# Designing a nanobody against a DUF5659 domain-containing protein

Target, a bacterial DUF5659 domain-containing protein: MKSIKQVLKNFNPVEDKYISRDFQAFGIWLAEEMEDYKNRGMWIRLAKINHRSILEKCLSFVKDSNADNKIALFLWKLKQLKTENAKTSDKDNKK

Starting nanobody binder, numbered sequentially along the chain: EVQLVESGGGLVQPGGSLRLSCAASGRTSSILIMGWFRQAPGQEREFVALIVLSSGYTDYSDSAKGRFTISRDNAKNTVYLQMNSLKPEDTGVYFCAAFLYDEDGELYWGQGTQVTVSS

Predicted structure:
């Protein structure tokens, strides 16, 4: 299992502005944690448009599950949390 | 491209039971997960239960655990929510939801079925 520091080490020249580095590295790390590196583009896009905290909740939920399709379950959980949080604060939100 | 139709809602006394059904049509072979949410007046939709159609893996909200059971009939493209020991706080519109991997990141929703738990 690769840490985010290991992913950052392997993430060579900055291809975009400094802003894209943070979400790119996190997205690549998610792809590795989900054993889905071939789809890293999807994980990077998710990291760009979602708060890190909600994605970490999804990862923790999926890792604790015995589901056969963990990628689908991750994506369902993300939509579930966004649906439930549309008008109410997440208790991990700094609000 | 996917349509979901809920049924089985109604008026029931506290302690009673209801069984909801959700029939899917359209691109049903592409559906990976189905589940239920509910919405009380003035509140957001809240998760109730999900089932992963390939394996039957299930997950429930804290409020549903021990009282509700989600199940599937893949031959009929239908999922069910058996609701036992119903309480007034279970009152709301129950929505079926479906997830397809290759969609724009939104759940497909049915129109909802009203469940009212009242004496």
């Amino acid at each position: 299992m690769k840490s985010i520091k290991q992913v950052l080490k392997n993430f060579n020249p900055v291809e975009d502005k400094y802003i894209s580095r943070d979400f790119q590295a996190f997205g690549i790390w998610l792809a590795e944690e989900m054993e889905d590196y071939k789809n890293r583009g999807m994980w990077i896009r998710l990291a760009k448009i979602n708060h890190r905290s909600i994605l970490e909740k999804c990862l923790s939920f999926v890792k604790d599950s015995n589901a056969d399709n963990k990628i689908a379950l991750f994506l369902w959980k993300l939509k579930q949390l966004k649906t439930e949080n549309a008008k109410t604060s997440d208790k991990d939100n700094k609000k | 491209e996917v349509q979901l139709v809920e049924s089985g809602g109604g008026l029931v006394q506290p302690g009673g039971s209801l069984r909801l059904s959700c029939a899917a049509s359209g691109r049903t072979s592409s559906i990976l997960i189905m589940g239920w949410f509910r919405q009380a007046p003035g509140q957001e939709r809240e998760f109730v239960a999900l089932i992963v159609l390939s394996s039957g893996y299930t997950d429930y909200s804290d409020s549903a655990k021990g009282r509700f059971t989600i199940s599937r009939d893949n031959a009929k493209n239908t999922v069910y929510l058996q609701m036992n020991s119903l309480k007034p706080e279970d009152t709301g519109v129950y929505f079926c939801a479906a997830f397809l991997y290759d969609e724009d990141g939104e759940l497909y929703w049915g129109q909802g079925t009203q469940v009212t738990v009242s004496s």

All structures and binding outcomes here are computed predictions rather than measurements.

## CDR3 and its neighbors

The first mutant carries G105V in the binder's CDR3, where the glycine backbone hydrogen-bonds to target K79. The prediction flags a large loss of affinity, so the starting sequence remains the working design. The mutant has no reliably modelled position on the target. Valine restricts the backbone more than glycine does, which may not suit the loop in its present sequence.

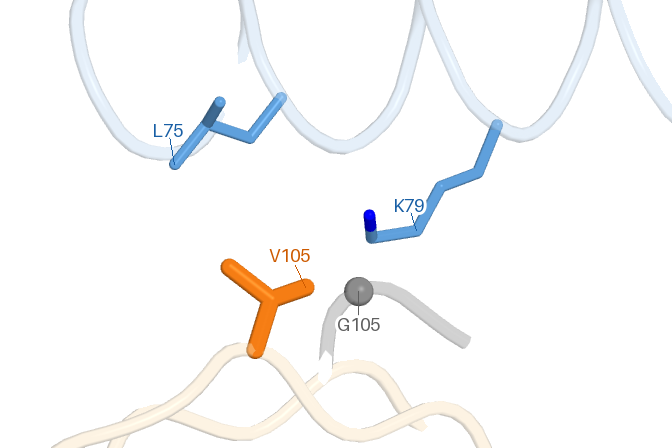
G105V overlaid on the earlier pose near target L75 and K79, with the old residue in gray, the new in orange and the target in blue. Each close-up shows one of several predicted models, with close polar atoms joined by dashes; the text follows the consensus of the predictions, so the two can differ.

F99D replaces a CDR3 ring that rests against A72, L75 and W76 on a target helix. With this substitution, predicted affinity falls sharply. No dependable complex emerges, but a plausible cost is that a small, charged side chain leaves much of this hydrophobic patch uncovered.

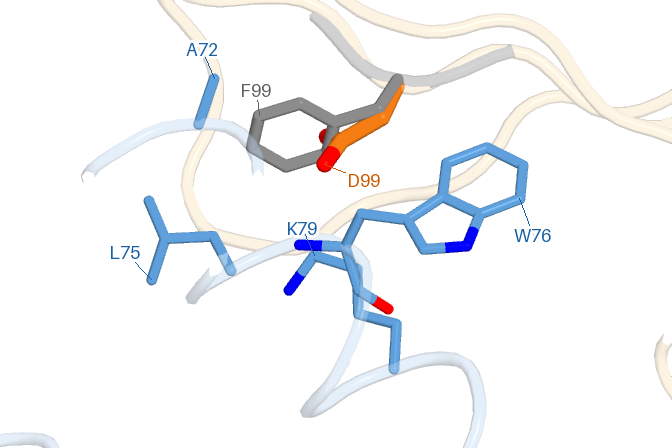
F99D overlaid on the earlier pose, with target A72, L75, W76 and K79.

The next mutant combines L32F, L50K, D59G and L107A. In CDR1, L32 touches target A72; in CDR2, L50 meets target L73 and W76, and D59 meets target F61; in CDR3, L107 lies against target W76 and K79. Given all four, the binder is expected to bind far worse. Its placement becomes uncertain. Losing both leucines beside the target's tryptophan could be costly, though no substitution is tested alone.

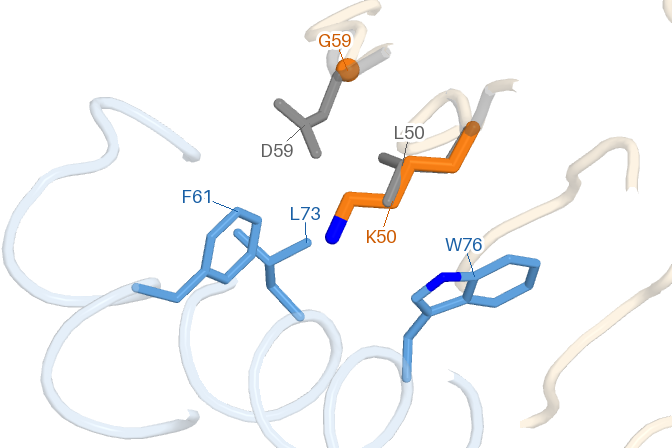
L50K and D59G overlaid on the earlier pose, with target F61, L73 and W76.

E103V changes a CDR3 glutamate that has no steady contact with the target. The bottom line is improved predicted binding, and this mutant becomes the working design. The valine makes no steady contact here either, so the contacts do not explain the gain. Removing a charge from this acidic loop may alter the shapes it prefers.

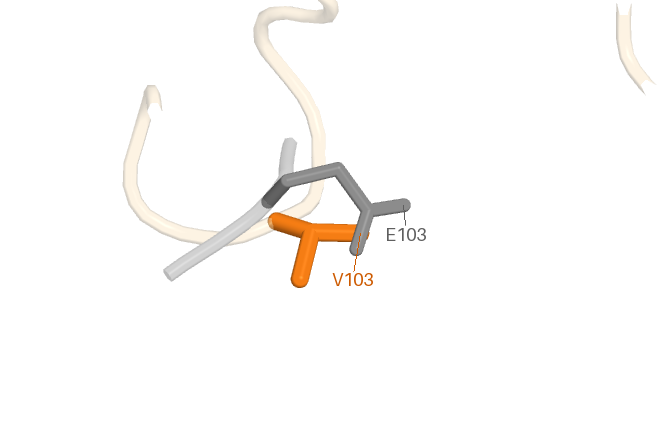
E103V, with no target residue close enough to be drawn.

E106L replaces another CDR3 glutamate, one that only grazes target K79. The binder's modelled grip is greatly loosened, and the substitution is dropped. No trustworthy arrangement is found. A negative charge may be useful near the target's lysine, but so faint a contact cannot establish the reason.

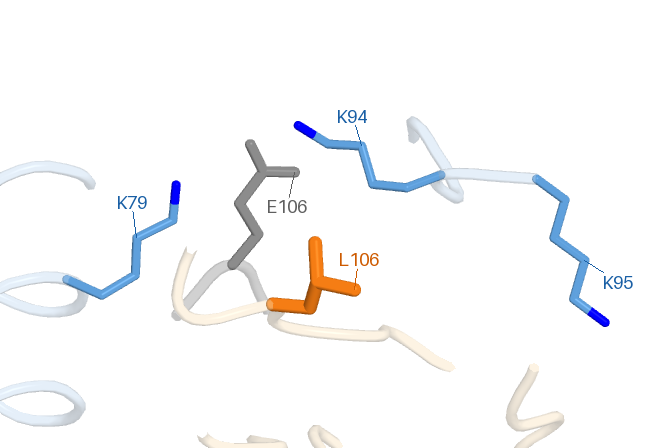
E106L, with target K79, K94 and K95.

## CDR1, CDR2 and the target's 65–69 loop

I33H, S55N, Y57F and Y101F arrive together. In CDR1, I33 contacts target A72, L73 and W76. In CDR2, S55 hydrogen-bonds to target D68, while Y57 lies along target S65, N66, A67 and L73. In CDR3, Y101 touches target I71 and L75. The prediction flags a large affinity loss, and the mutant cannot be placed with confidence. A polar histidine may suit the hydrophobic patch poorly, but the other three substitutions could also contribute.

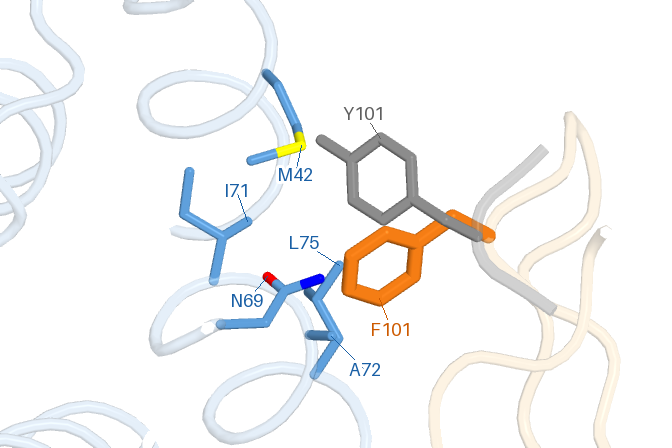
Y101F overlaid on the earlier pose, with target M42, I71, A72 and L75.

Another mutant combines L32R, I33V, V52D and A97N. The binder's L32 and I33 share target A72, with I33 also reaching target L73 and W76. Its V52, in CDR2, brushes target D68 and L73, and A97, in CDR3, sits against target W76. Through these changes, computed affinity drops steeply. The binding geometry is unresolved. Three nonpolar side chains become polar or charged, and the new aspartate might repel target D68, although the effects cannot be separated.

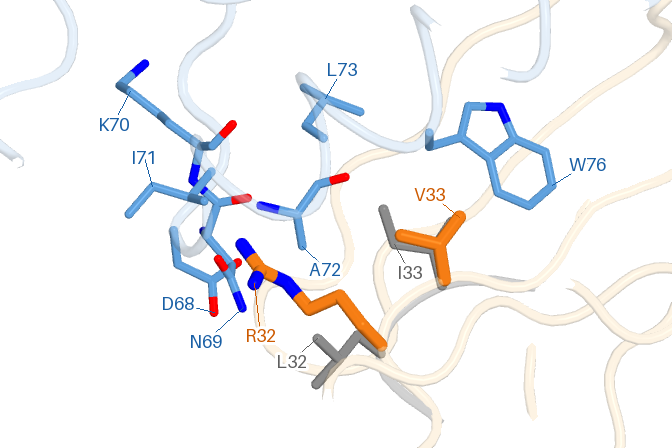
I33V and L32R overlaid on the earlier pose, with target D68, N69, A72, L73 and W76.

V52L lengthens that same CDR2 valine, which only skims target D68 and L73. Given this leucine, the binder is expected to bind better, and it joins E103V in the working design. L52 now packs against target N69, while the binder's I33 loses its contact with target L73. The extra reach probably fills space beside the target loop without adding charge.

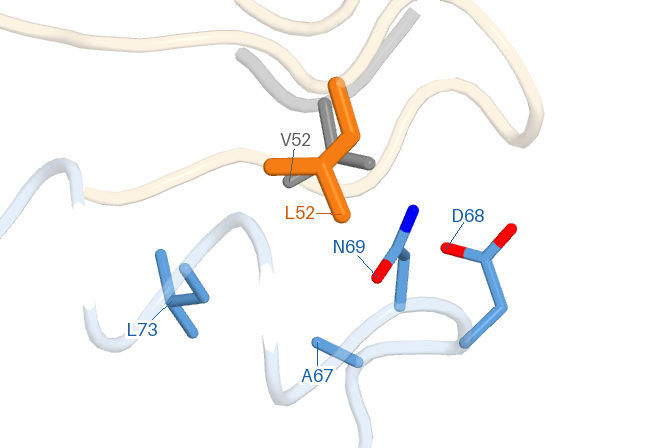
V52L, with target A67, D68, N69 and L73.

Next come I33V, Y57S, A98L and D104E. The binder's I33 now touches target A72 and W76, and Y57 spans target S65 to A67 and L73. In CDR3, A98 grazes target W76 and D104 forms a salt bridge with target R45. The bottom line is much poorer predicted binding, with no convincing docked structure. Serine cannot cover the surface that tyrosine does, which is one possible cause among the four.

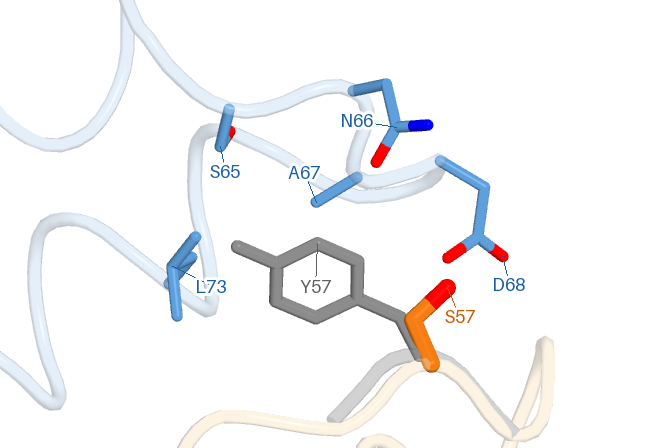
Y57S overlaid on the earlier pose, with target S65, N66, A67, D68 and L73.

## Around target W76 and K79

F99D returns, now alongside V103 and L52, where the phenylalanine contacts target A72, L75, W76 and K79. The modelled grip is loosened, and the working design keeps F99. This time there is a structure to read: D99 packs against target W76 and K79 and forms a salt bridge with that lysine, while the binder's framework E44 gains contact with target K87. However, position 99 no longer reaches target A72 or L75, and the binder's V103 and G105 lose backbone hydrogen bonds to target K79. In this loop, the salt bridge apparently does not repay those losses.

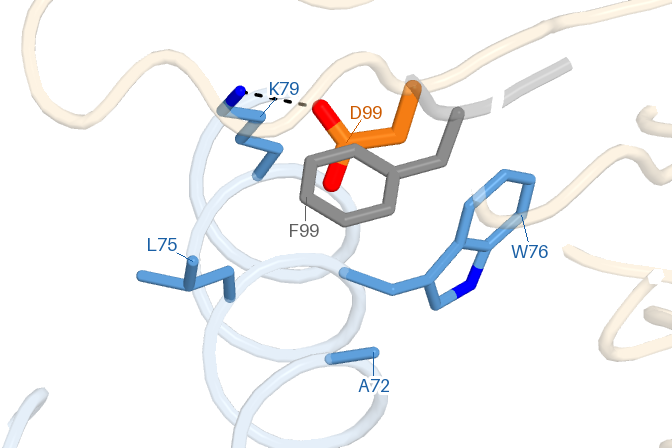
F99D, with target A72, L75, W76 and K79.

S55G, Y57T, F99L and L107F alter two loops at once. The binder's S55 hydrogen-bonds to target D68, Y57 covers the adjoining target loop and L73, and F99 and L107 both meet target W76 and K79. The prediction flags a severe loss of affinity and offers no reliable complex. Removing a hydroxyl and a ring from CDR2 while reshaping CDR3 may disturb too many contacts together.

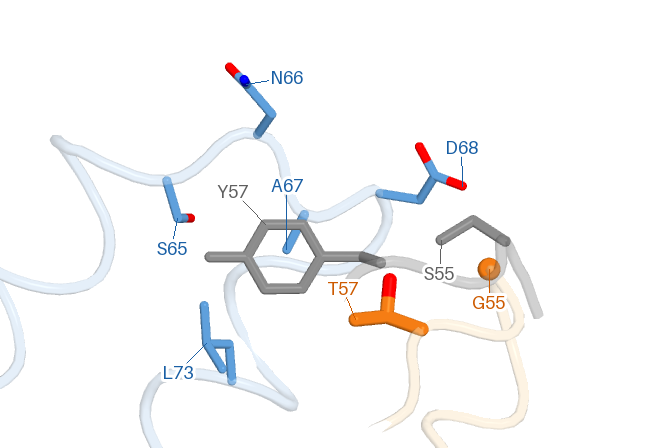
Y57T and S55G, with target S65, N66, A67, D68 and L73.

A97R replaces the small CDR3 alanine lying against target W76. Through this one change, predicted affinity plunges. The model cannot settle on a binding position. Arginine probably needs more room than this site offers, and it brings positive charge toward target K79.

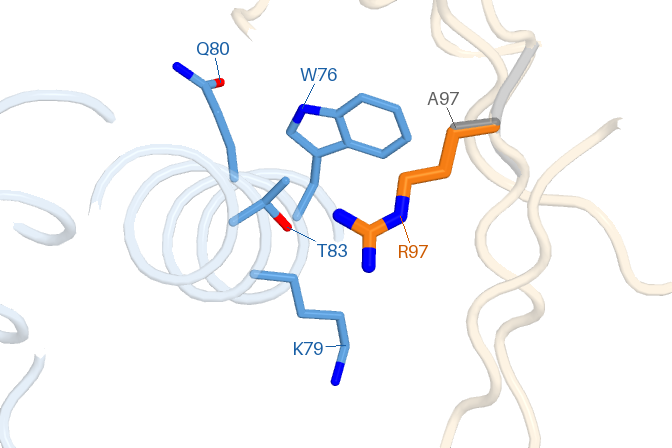
A97R overlaid on the earlier pose, with target W76, K79, Q80 and T83.

L50Y puts a ring where the CDR2 leucine meets target L73 and W76. With it, the binder is expected to bind far worse. No new contacts can be trusted, but the likely issue is fit: a long, rigid tyrosine with a polar tip may not sit in a space that suits leucine.

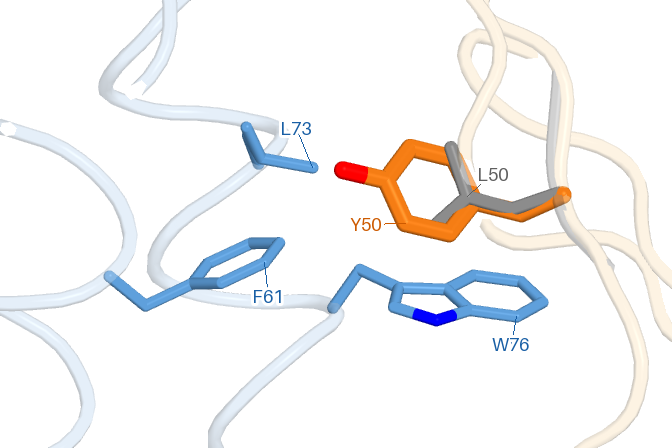
L50Y overlaid on the earlier pose, with target F61, L73 and W76.

F99Q tries a neutral polar side chain where the binder's phenylalanine touches target A72, L75, W76 and K79. The bottom line is far poorer predicted binding. Q99 keeps only target L75 and W76. Although the binder's E44 gains target K87, its Y101 loses target L75, V103 loses target L46, and D102 loses a backbone hydrogen bond to target K79. Glutamine seems to unsettle the loop, offering neither the ring's coverage nor a charge to pair with the lysine.

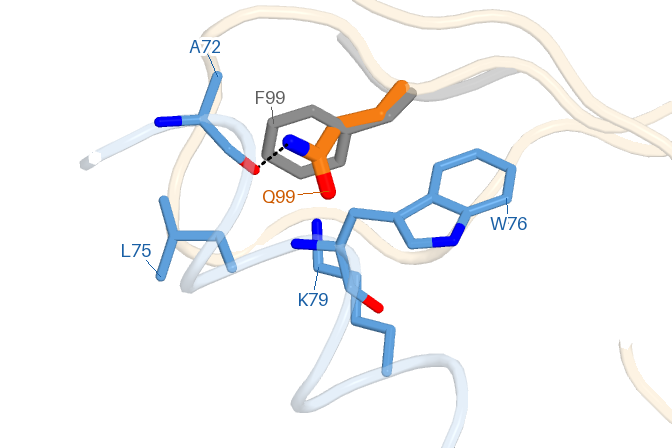
F99Q, with target A72, L75, W76 and K79.

L107W enlarges the CDR3 leucine that rests on target W76 and K79. The binder's computed grip is much weakened, and its orientation is left uncertain. Both side chains are hydrophobic, so crowding by the larger tryptophan is a reasonable explanation.

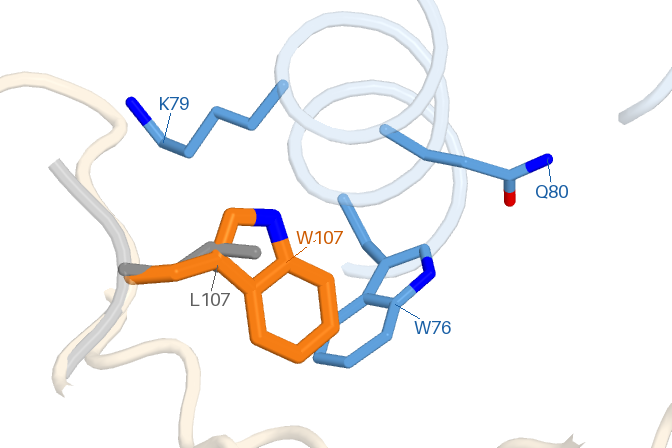
L107W overlaid on the earlier pose, with target W76, K79 and Q80.

## The CDR2 and CDR3 edges

Y57I replaces the CDR2 tyrosine lying across target S65, N66, A67 and L73. The prediction flags a large affinity loss, without a credible bound structure. Since this substitution is made alone, it suggests that hydrophobicity is not enough here. The tyrosine's flat ring, reach or hydroxyl may matter against this partly polar loop.

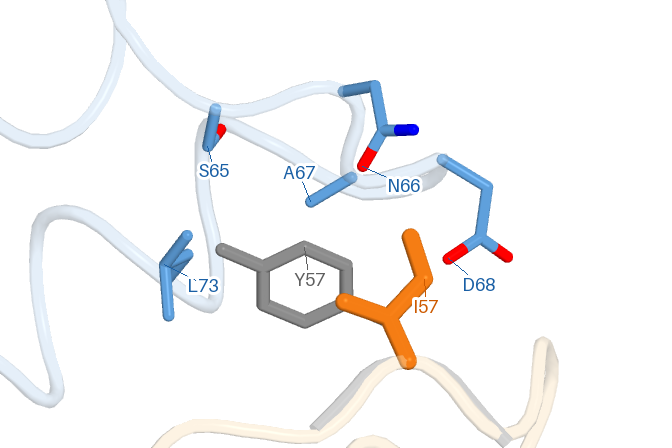
Y57I overlaid on the earlier pose, with target S65, N66, A67, D68 and L73.

The next mutant combines S55D, F99D, Y101A and G105V. The binder's S55 hydrogen-bonds to target D68, F99 covers target A72, L75, W76 and K79, Y101 touches target I71 and L75, and the G105 backbone bonds to target K79. Through these substitutions, predicted affinity rises, and all four enter the working design.

D55 packs against target D68 and hydrogen-bonds to its backbone, despite bringing like charges close. D99 contacts target W76 and forms a salt bridge with target K79, A101 settles against target A72, and V105 retains the backbone bond to target K79. The binder's I33 regains target L73, while Y57 loses target N66 and V103 loses its backbone bond to target K79.

F99D and G105V each lower predicted affinity when tried alone in earlier designs, so context matters. Perhaps the smaller residue at 101 lets CDR3 accommodate them, but no single substitution can be credited.

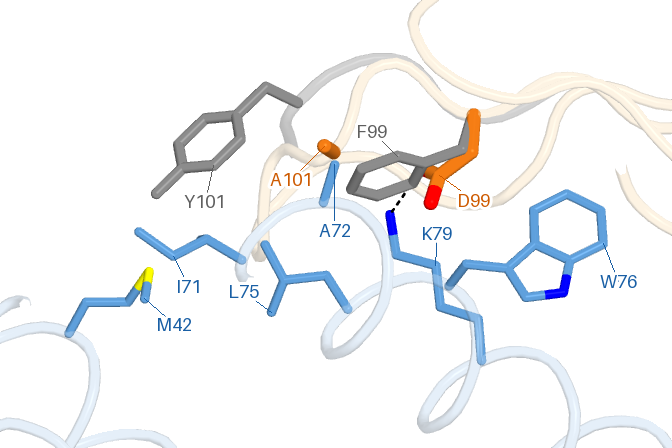
F99D and Y101A, with target M42, I71, A72, L75, W76 and K79.

A101G removes the CDR3 methyl group that touches target A72. Given glycine, the binder is expected to bind about as well, and the working design keeps alanine. G101 only brushes target L75, suggesting that the methyl contact contributes little.

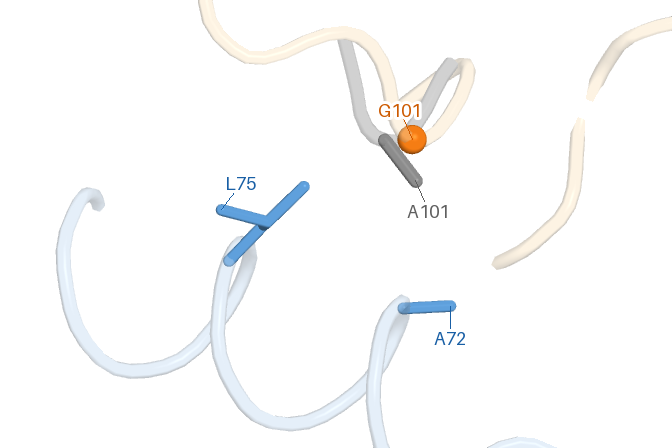
A101G, with target A72 and L75.

G35E, A101Y, V105Q and L107D are made together. In CDR1, G35 grazes target W76. In CDR3, A101 touches target A72, the V105 backbone bonds to target K79, and L107 lies against target W76 and K79. The bottom line is much poorer predicted binding, with no dependable placement. Two new carboxylates beside the target's tryptophan could be hard to bury, and the restored tyrosine might crowd the loop, but neither idea is tested separately.

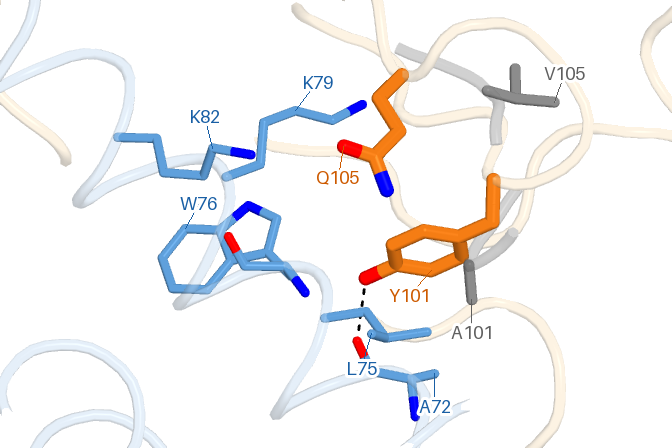
A101Y and V105Q, with target A72, L75, W76, K79 and K82.

## The whole interface

The best design overall carries V52L, S55D, F99D, Y101A, E103V and G105V. It is predicted to bind far better than the starting nanobody, with a confidently modelled interface.

Final sequence: EVQLVESGGGLVQPGGSLRLSCAASGRTSSILIMGWFRQAPGQEREFVALILLSDGYTDYSDSAKGRFTISRDNAKNTVYLQMNSLKPEDTGVYFCAADLADVDVELYWGQGTQVTVSS

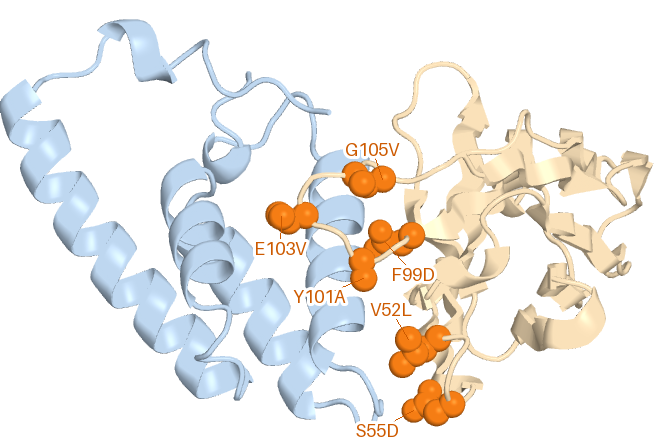
The final complex, with the target in pale blue, the binder in pale orange and side chains that differ from the start as orange spheres.

The predictions favor a close, largely hydrophobic fit around target W76, made by the binder's I33, L50, A97 and L107 with framework F37 and F47. Keep alanine at 97 and leucine at 50 and 107, since the bulkier single substitutions all fare much worse. Framework F37, F47 and W109 extend the interface toward target Q80, T83 and E84, though they are never varied.

Along the target's 65–69 loop, the models favor tyrosine at binder position 57 and leucine at 52, with S54 and D55 hydrogen-bonding to target D68.

In CDR3, the favored design pairs D99 with target K79 and D104 with target R45. The backbones of the binder's D102 and V105 also bond to target K79, and V103 packs against target M42 and L46. Position 99 prefers phenylalanine in the earlier loop; aspartate is favored only in company with D55, A101 and V105, and alanine or glycine then serves at 101.

The predictions argue against crowding target W76, replacing the binder's Y57 with a smaller side chain, or trading its E106 for leucine. They also caution against judging a substitution apart from the loop around it.